A minibinder against the SpoIIAA-like protein from Bauldia

A tryptophan projects from a helix of the target, a SpoIIAA-like protein from Bauldia, in a site that also holds phenylalanines, an arginine and a leucine patch. All structures and binding outcomes here are computed rather than measured, and may be mistaken.

Target sequence: MITEIRNLPGRVLGFSLEGTVAAEDYREVLIPTTEAALKEGHKLRLLIVAGPDFKGYAPGAMWDDTAFGFRHFFDFERVAFVCDNEAYTAAVRTVGLLMPAMVRVFAVKDTDEATAWLAE

Starting binder: HKSKKEQIKEEIELLKVKIKLTEALFLQIEFNYKEALKESGGAEAERLNAEFPEVMQLPINLKEMFKVQLAEAQAQ

Modelled complex:
Amino acid sequence: MITEIRNLPGRVLGFSLEGTVAAEDYREVLIPTTEAALKEGHKLRLLIVAGPDFKGYAPGAMWDDTAFGFRHFFDFERVAFVCDNEAYTAAVRTVGLLMPAMVRVFAVKDTDEATAWLAE
Amino acid sequence: HKSKKEQIKEEIELLKVKIKLTEALFLQIEFNYKEALKESGGAEAERLNAEFPEVMQLPINLKEMFKVQLAEAQAQ
């Protein structure tokens, strides 16, 4: 499940990954919310929180994650990924080397630090 | 305290790494597509087939962009 995080600083768009993330979560939540925010004509700052309840991706959901990331590859100026899982954080760091955005990974305990960094 | 020469050399090595990562990304996108296709039928499979070439074009374009940047850096 993907849910939007409310009450974030301006231009910061936040999402929480909870339980098993499915393809529908991208189509119903992540994509529409992101595309609506982009209509304001400026680059976004993205917060993704994969907290302790995050269990991973349903079969096939990695395609929708990949498609989202590549469609919006140039639309972000800062991306914060909050996650304690080493495999996911390593993958995000690697993709971050290819992005024009500043990409940082934070431990779950440092979620407030991630939000503050995005608001700078 | 890095000299201009050292900065250019580091940029060249980073660009070479980025080119290799775009190649690995191409393979990963193909794998993710095939995994999604196993779980799909009908209209969902048609959506995946329509999206696949569009998504795949990005690592191709990134690789070409980094190759141009690499050639420019090597010419300095």

The 76-residue binder meets the site with two helices. Its Ile29, Asn32, Tyr33 and Ala36 (helix 1) and Leu48, Glu51, Phe52 and Val55 (helix 2) surround that tryptophan, Trp63. Each round alters the working design, meaning the best so far, and is compared with it.

1. Were the binder to take on R47N/E51Y, the predicted result would be a large loss of binding. On helix 2, Arg47 pairs with target Asp64, though it lies near target Arg27, while Glu51 hydrogen-bonds to target Trp63 and pairs with Arg71. The variant cannot be placed reliably, perhaps because neutral replacements forfeit both salt bridges.

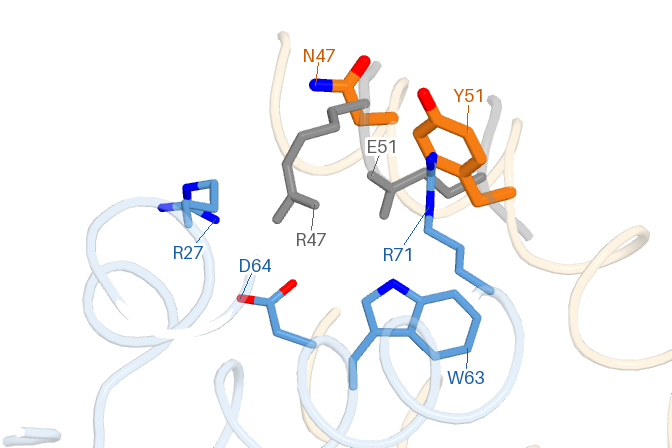
R47N/E51Y, with old side chains in gray, new ones in orange, and target Arg27, Trp63, Asp64 and Arg71 in blue. Only one of the repeated predictions is pictured each time, with dashes for its possible hydrogen bonds; the description keeps to bonds found in a majority of the models.

2. For modelled binding, Y33V/R47G is very harmful. Valine has less reach than the tyrosine lying against target Trp63, and glycine gives up the salt bridge to target Asp64 and may loosen helix 2. With no dependable model of the complex, either could be responsible.

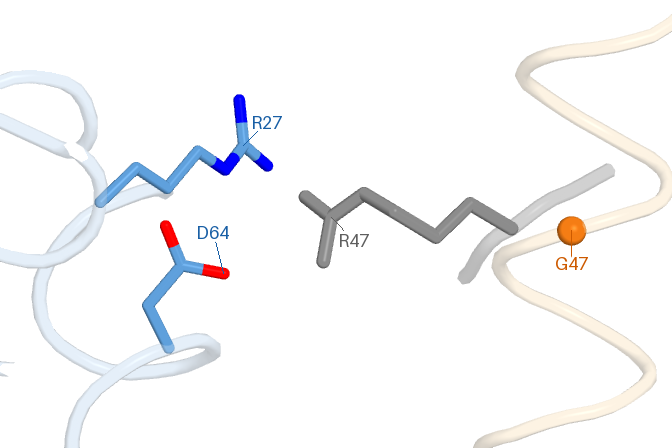
R47G beside target Arg27 and Asp64.

3. Judged against the working design, the E39L variant's predicted hold is neither firmer nor looser. Glutamate and leucine both rest on target Pro59, suggesting that charge matters little at this helix 1 position. Glu39 stays.

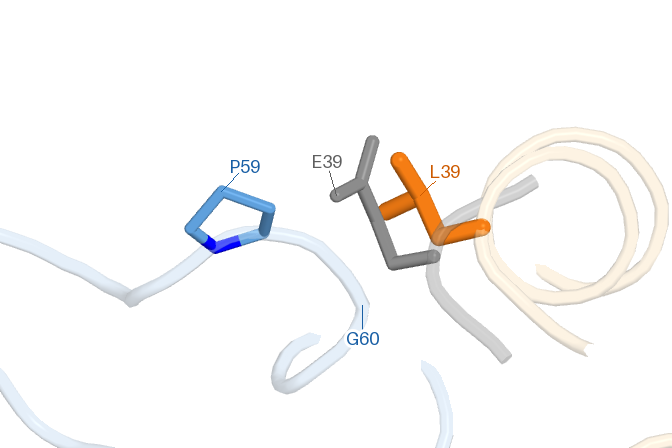
E39L beside target Pro59 and Gly60.

4. Adopting L21F/F52R would be expected to weaken binding sharply. Binder Leu21 sits against target Thr94, Leu97 and Leu98, and binder Phe52 against Trp63. A ring may crowd the first site and a charge may suit the second poorly, but the variant's placement is too uncertain to tell.

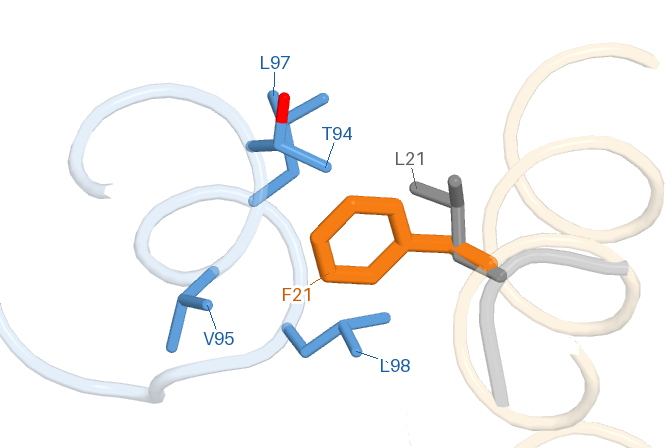
L21F, overlaid on the earlier design's pose, with target Thr94, Val95, Leu97 and Leu98.

5. For predicted binding, T22I/V55I is beneficial. Binder position 22 keeps its contact with target Leu98 while becoming more hydrophobic. Ile55 retains valine's contacts with target Trp63, Ala67 and Phe70 and, being a carbon larger, also reaches Arg71. Either could supply the gain, and both enter the working design.

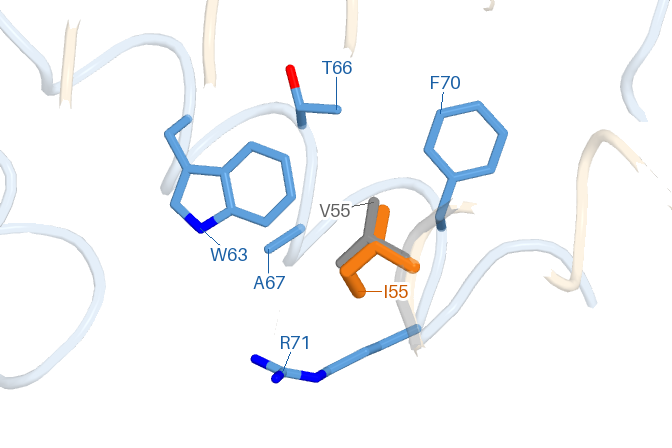
V55I among target Trp63, Thr66, Ala67, Phe70 and Arg71.

6. Next to the working design, the L25Y/Y33M variant's computed hold is much looser. Binder Leu25 lies against target Leu98, whereas tyrosine only grazes Val95. Met33 still meets target Trp63, but without an aromatic ring. Poorer nonpolar packing at either helix 1 position may be the cause.

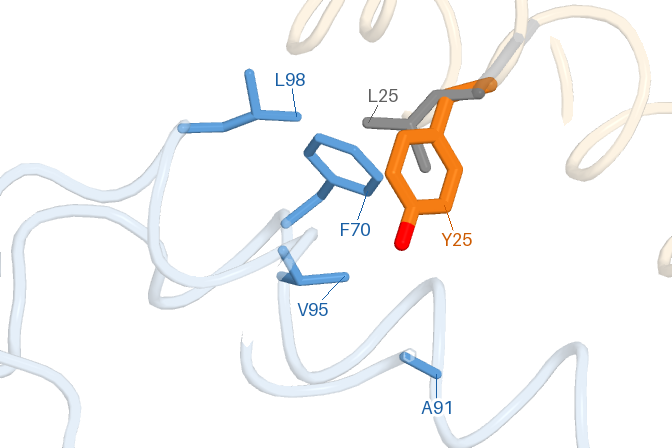
L25Y with target Phe70, Ala91, Val95 and Leu98.

7. Were the binder to carry I55S, predicted binding would fall steeply. Isoleucine fills the space among target Trp63, Ala67, Phe70 and Arg71. The serine variant has no trustworthy bound arrangement, plausibly because a small polar group leaves that largely hydrophobic space unfilled.

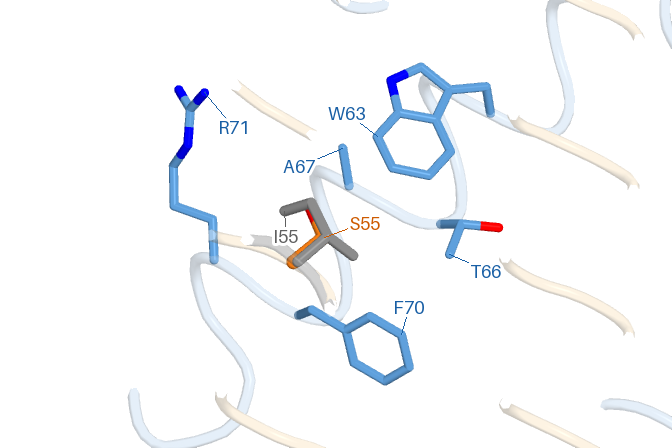
I55S among target Trp63, Thr66, Ala67, Phe70 and Arg71.

8. For binding as modelled, K18Q/E51H is highly damaging. Binder Lys18 leans on target Leu98, and binder Glu51 engages Trp63 and Arg71. Histidine cannot supply the negative charge for the Arg71 salt bridge, a likely cost, although the variant's contacts are unresolved and K18Q may contribute.

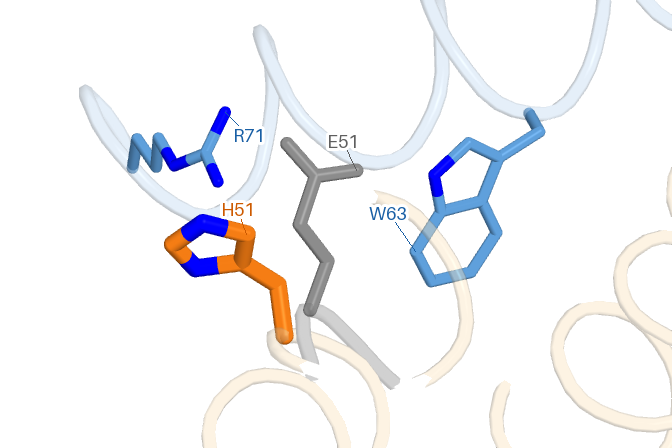
E51H, overlaid on the earlier design's pose, with target Trp63 and Arg71.

9. Compared with the working design, L48F/I55F has a far weaker predicted grip. Both original helix 2 side chains touch target Trp63, and Ile55 also meets target Ala67, Phe70 and Arg71. No convincing complex emerges, so the rings may be too bulky for the space around the tryptophan.

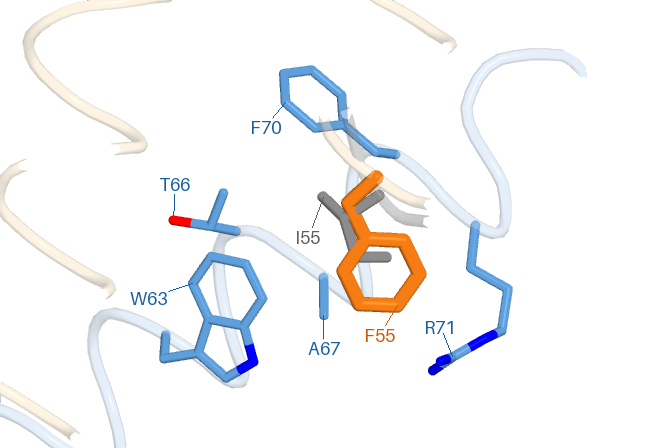
I55F among target Trp63, Thr66, Ala67, Phe70 and Arg71.

10. With I55T, the expected result is a loss of binding. Threonine keeps target Trp63 and Phe70 but lets go of Ala67 and Arg71, and binder Glu54 loses its salt bridge to that arginine. Threonine branches at the beta carbon like isoleucine, which may explain why it costs less than serine.

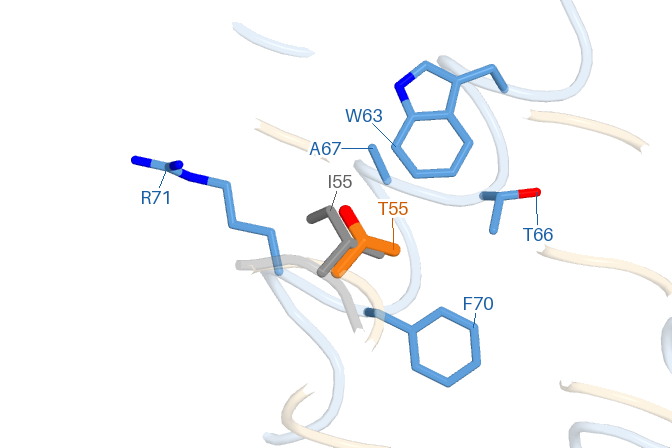
I55T among target Trp63, Thr66, Ala67, Phe70 and Arg71.

11. For computed binding, I55M is very harmful. Methionine keeps target Trp63, Ala67 and Phe70 but trades Arg71 for Thr66. Binder Glu51 and Glu54 both lose their salt bridges to Arg71, and binder Ile29 leaves target Thr66. Hydrophobicity without the matching shape appears insufficient.

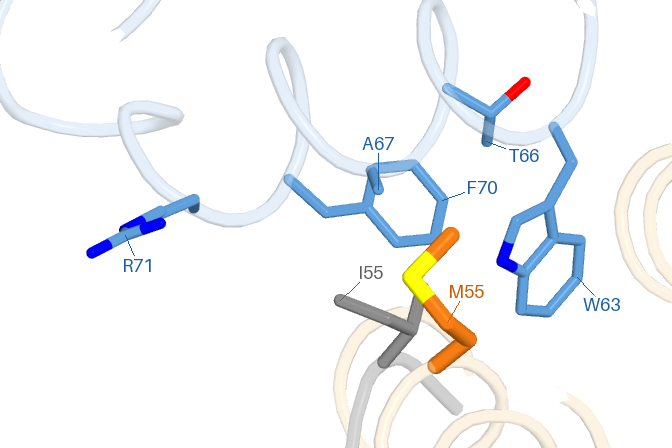
I55M among target Trp63, Thr66, Ala67, Phe70 and Arg71.

12. Judged against the working design, the L21I/R47K variant's predicted hold is firmer. Ile21 keeps leucine's contacts with target Thr94, Leu97 and Leu98. Arg47 sits near the like-charged target Arg27, while Lys47 has no persistent partner here, so repulsion may ease. Yet binder Ile29 and Glu51 lose packing against Trp63, and binder Glu54 its bridge to Arg71, so the contacts explain the gain poorly. Both substitutions are carried forward.

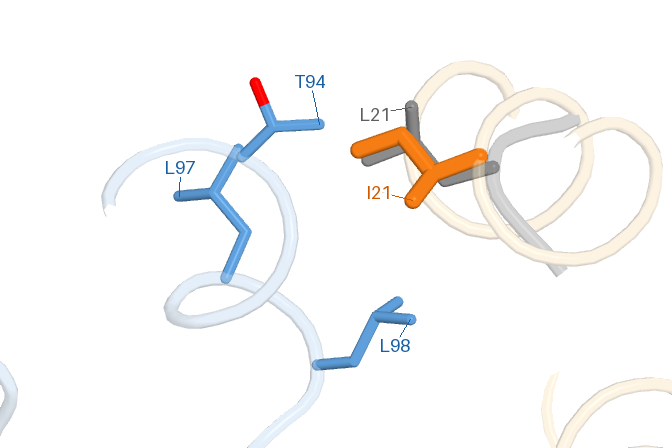
L21I with target Thr94, Leu97 and Leu98.

13. Were the binder to take on V17L, predicted binding would be essentially unchanged. Valine on helix 1 makes no lasting contact, and the longer leucine merely brushes target Leu97, probably too lightly to matter. Val17 stays.

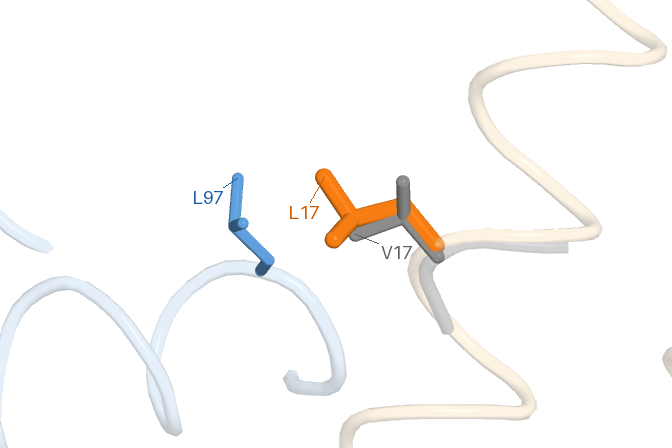
V17L beside target Leu97.

14. For modelled binding, E51A is severely detrimental. The hydrogen bond to target Trp63 and the salt bridge to Arg71 give way to faint contact, and the binder shifts position. Made alone, this substitution suggests that the carboxylate helps anchor helix 2.

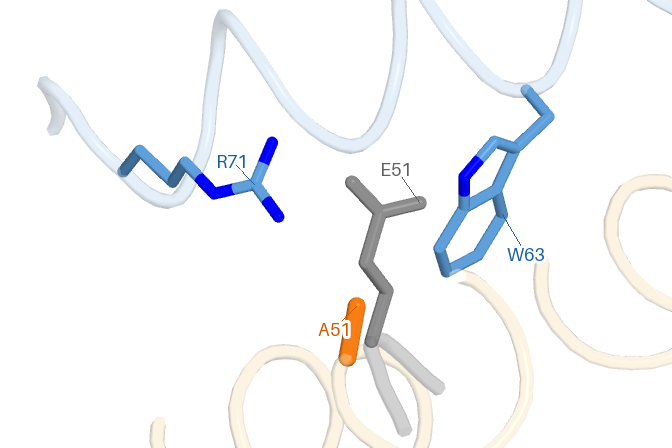
E51A with target Trp63 and Arg71.

15. Relative to the working design, the P59A variant's computed hold is tighter. Alanine rests on target Phe70, as the binder's proline does. Elsewhere, binder Ile22 moves from target Leu98 to Phe70, Ile29 moves from target Thr66 to Trp63, and Glu51 regains packing on that tryptophan as Asn32 loses it. Proline interrupts backbone hydrogen bonding, so alanine may let helix 2 settle better. P59A is kept.

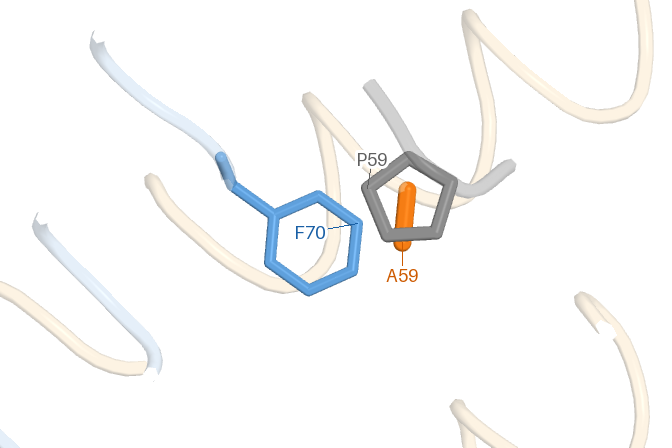
P59A beside target Phe70.

16. Introducing I55Y would bring a large predicted loss of binding. Tyrosine keeps target Trp63, Ala67 and Phe70 but misses Arg71, which also loses its salt bridge with binder Glu54. Binder Ile22 returns from target Phe70 to Leu98, Asn32 regains target Trp63, and Glu51 no longer lies close to target Asp64. The ring may force a less favorable seating.

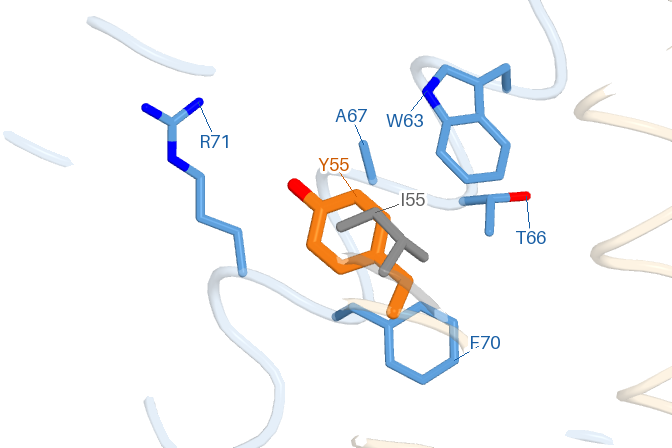
I55Y among target Trp63, Thr66, Ala67, Phe70 and Arg71.

17. For predicted binding, K18R/A36Q is strongly harmful. Arg18 keeps target Leu98 and adds a hydrogen bond to the Leu97 backbone. Gln36 presses on target Gly60 and Trp63, which alanine only skims, while binder Glu39 loses target Pro59. The contacts do not readily explain so large a drop, though crowding at position 36 is possible.

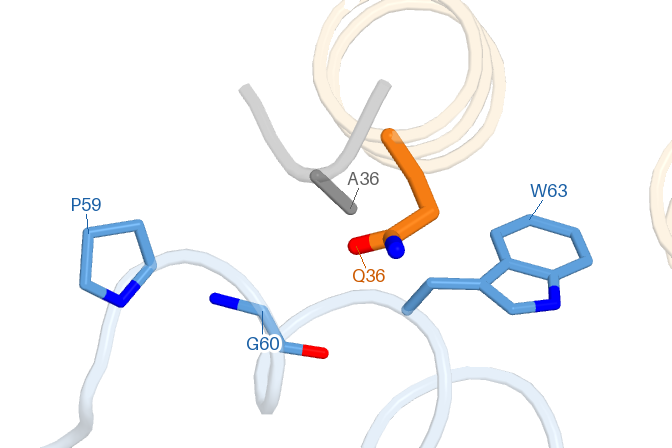
A36Q with target Pro59, Gly60 and Trp63.

The best design overall carries L21I/T22I/R47K/V55I/P59A. It is predicted to bind far better than the start, with a confidently modelled interface.

Final binder: HKSKKEQIKEEIELLKVKIKIIEALFLQIEFNYKEALKESGGAEAEKLNAEFPEIMQLAINLKEMFKVQLAEAQAQ

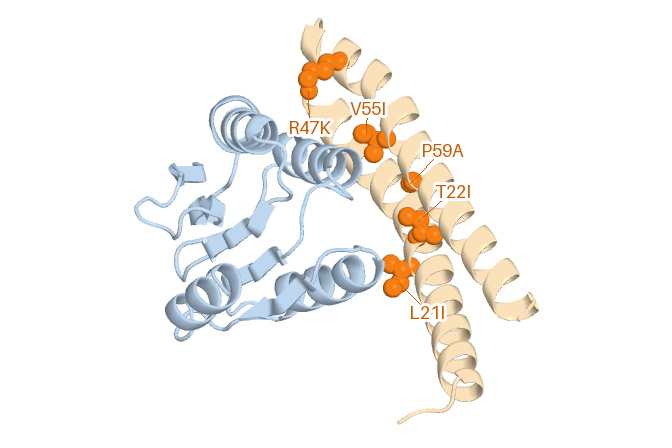
The final complex, with the target pale blue, the binder pale orange and side chains that differ from the start as orange spheres.

The predictions favor a binder that wraps target Trp63 and Phe70 in closely fitting nonpolar side chains and offers negative charge to target Arg71. The clearest preferences lie on helix 2. Position 51 favors glutamate, which links the tryptophan and the arginine, with binder Glu54 also pairing with the latter. Position 55 favors hydrophobic, beta-branched isoleucine over polar, unbranched or aromatic alternatives, and position 59 favors alanine over proline.

Support for the binder's Ile21 on the leucine patch, Ile22 on target Phe70 and Lys47, which pairs with target Asp64 in the final model, comes only from paired substitutions. Binder positions 17 and 39 tolerate leucine without benefit. On the less certain evidence of other pairs, the predictions also favor keeping the binder's Tyr33 and Phe52 against the tryptophan, retaining a positive charge at position 47, and avoiding added bulk at positions 21, 25, 36 and 48.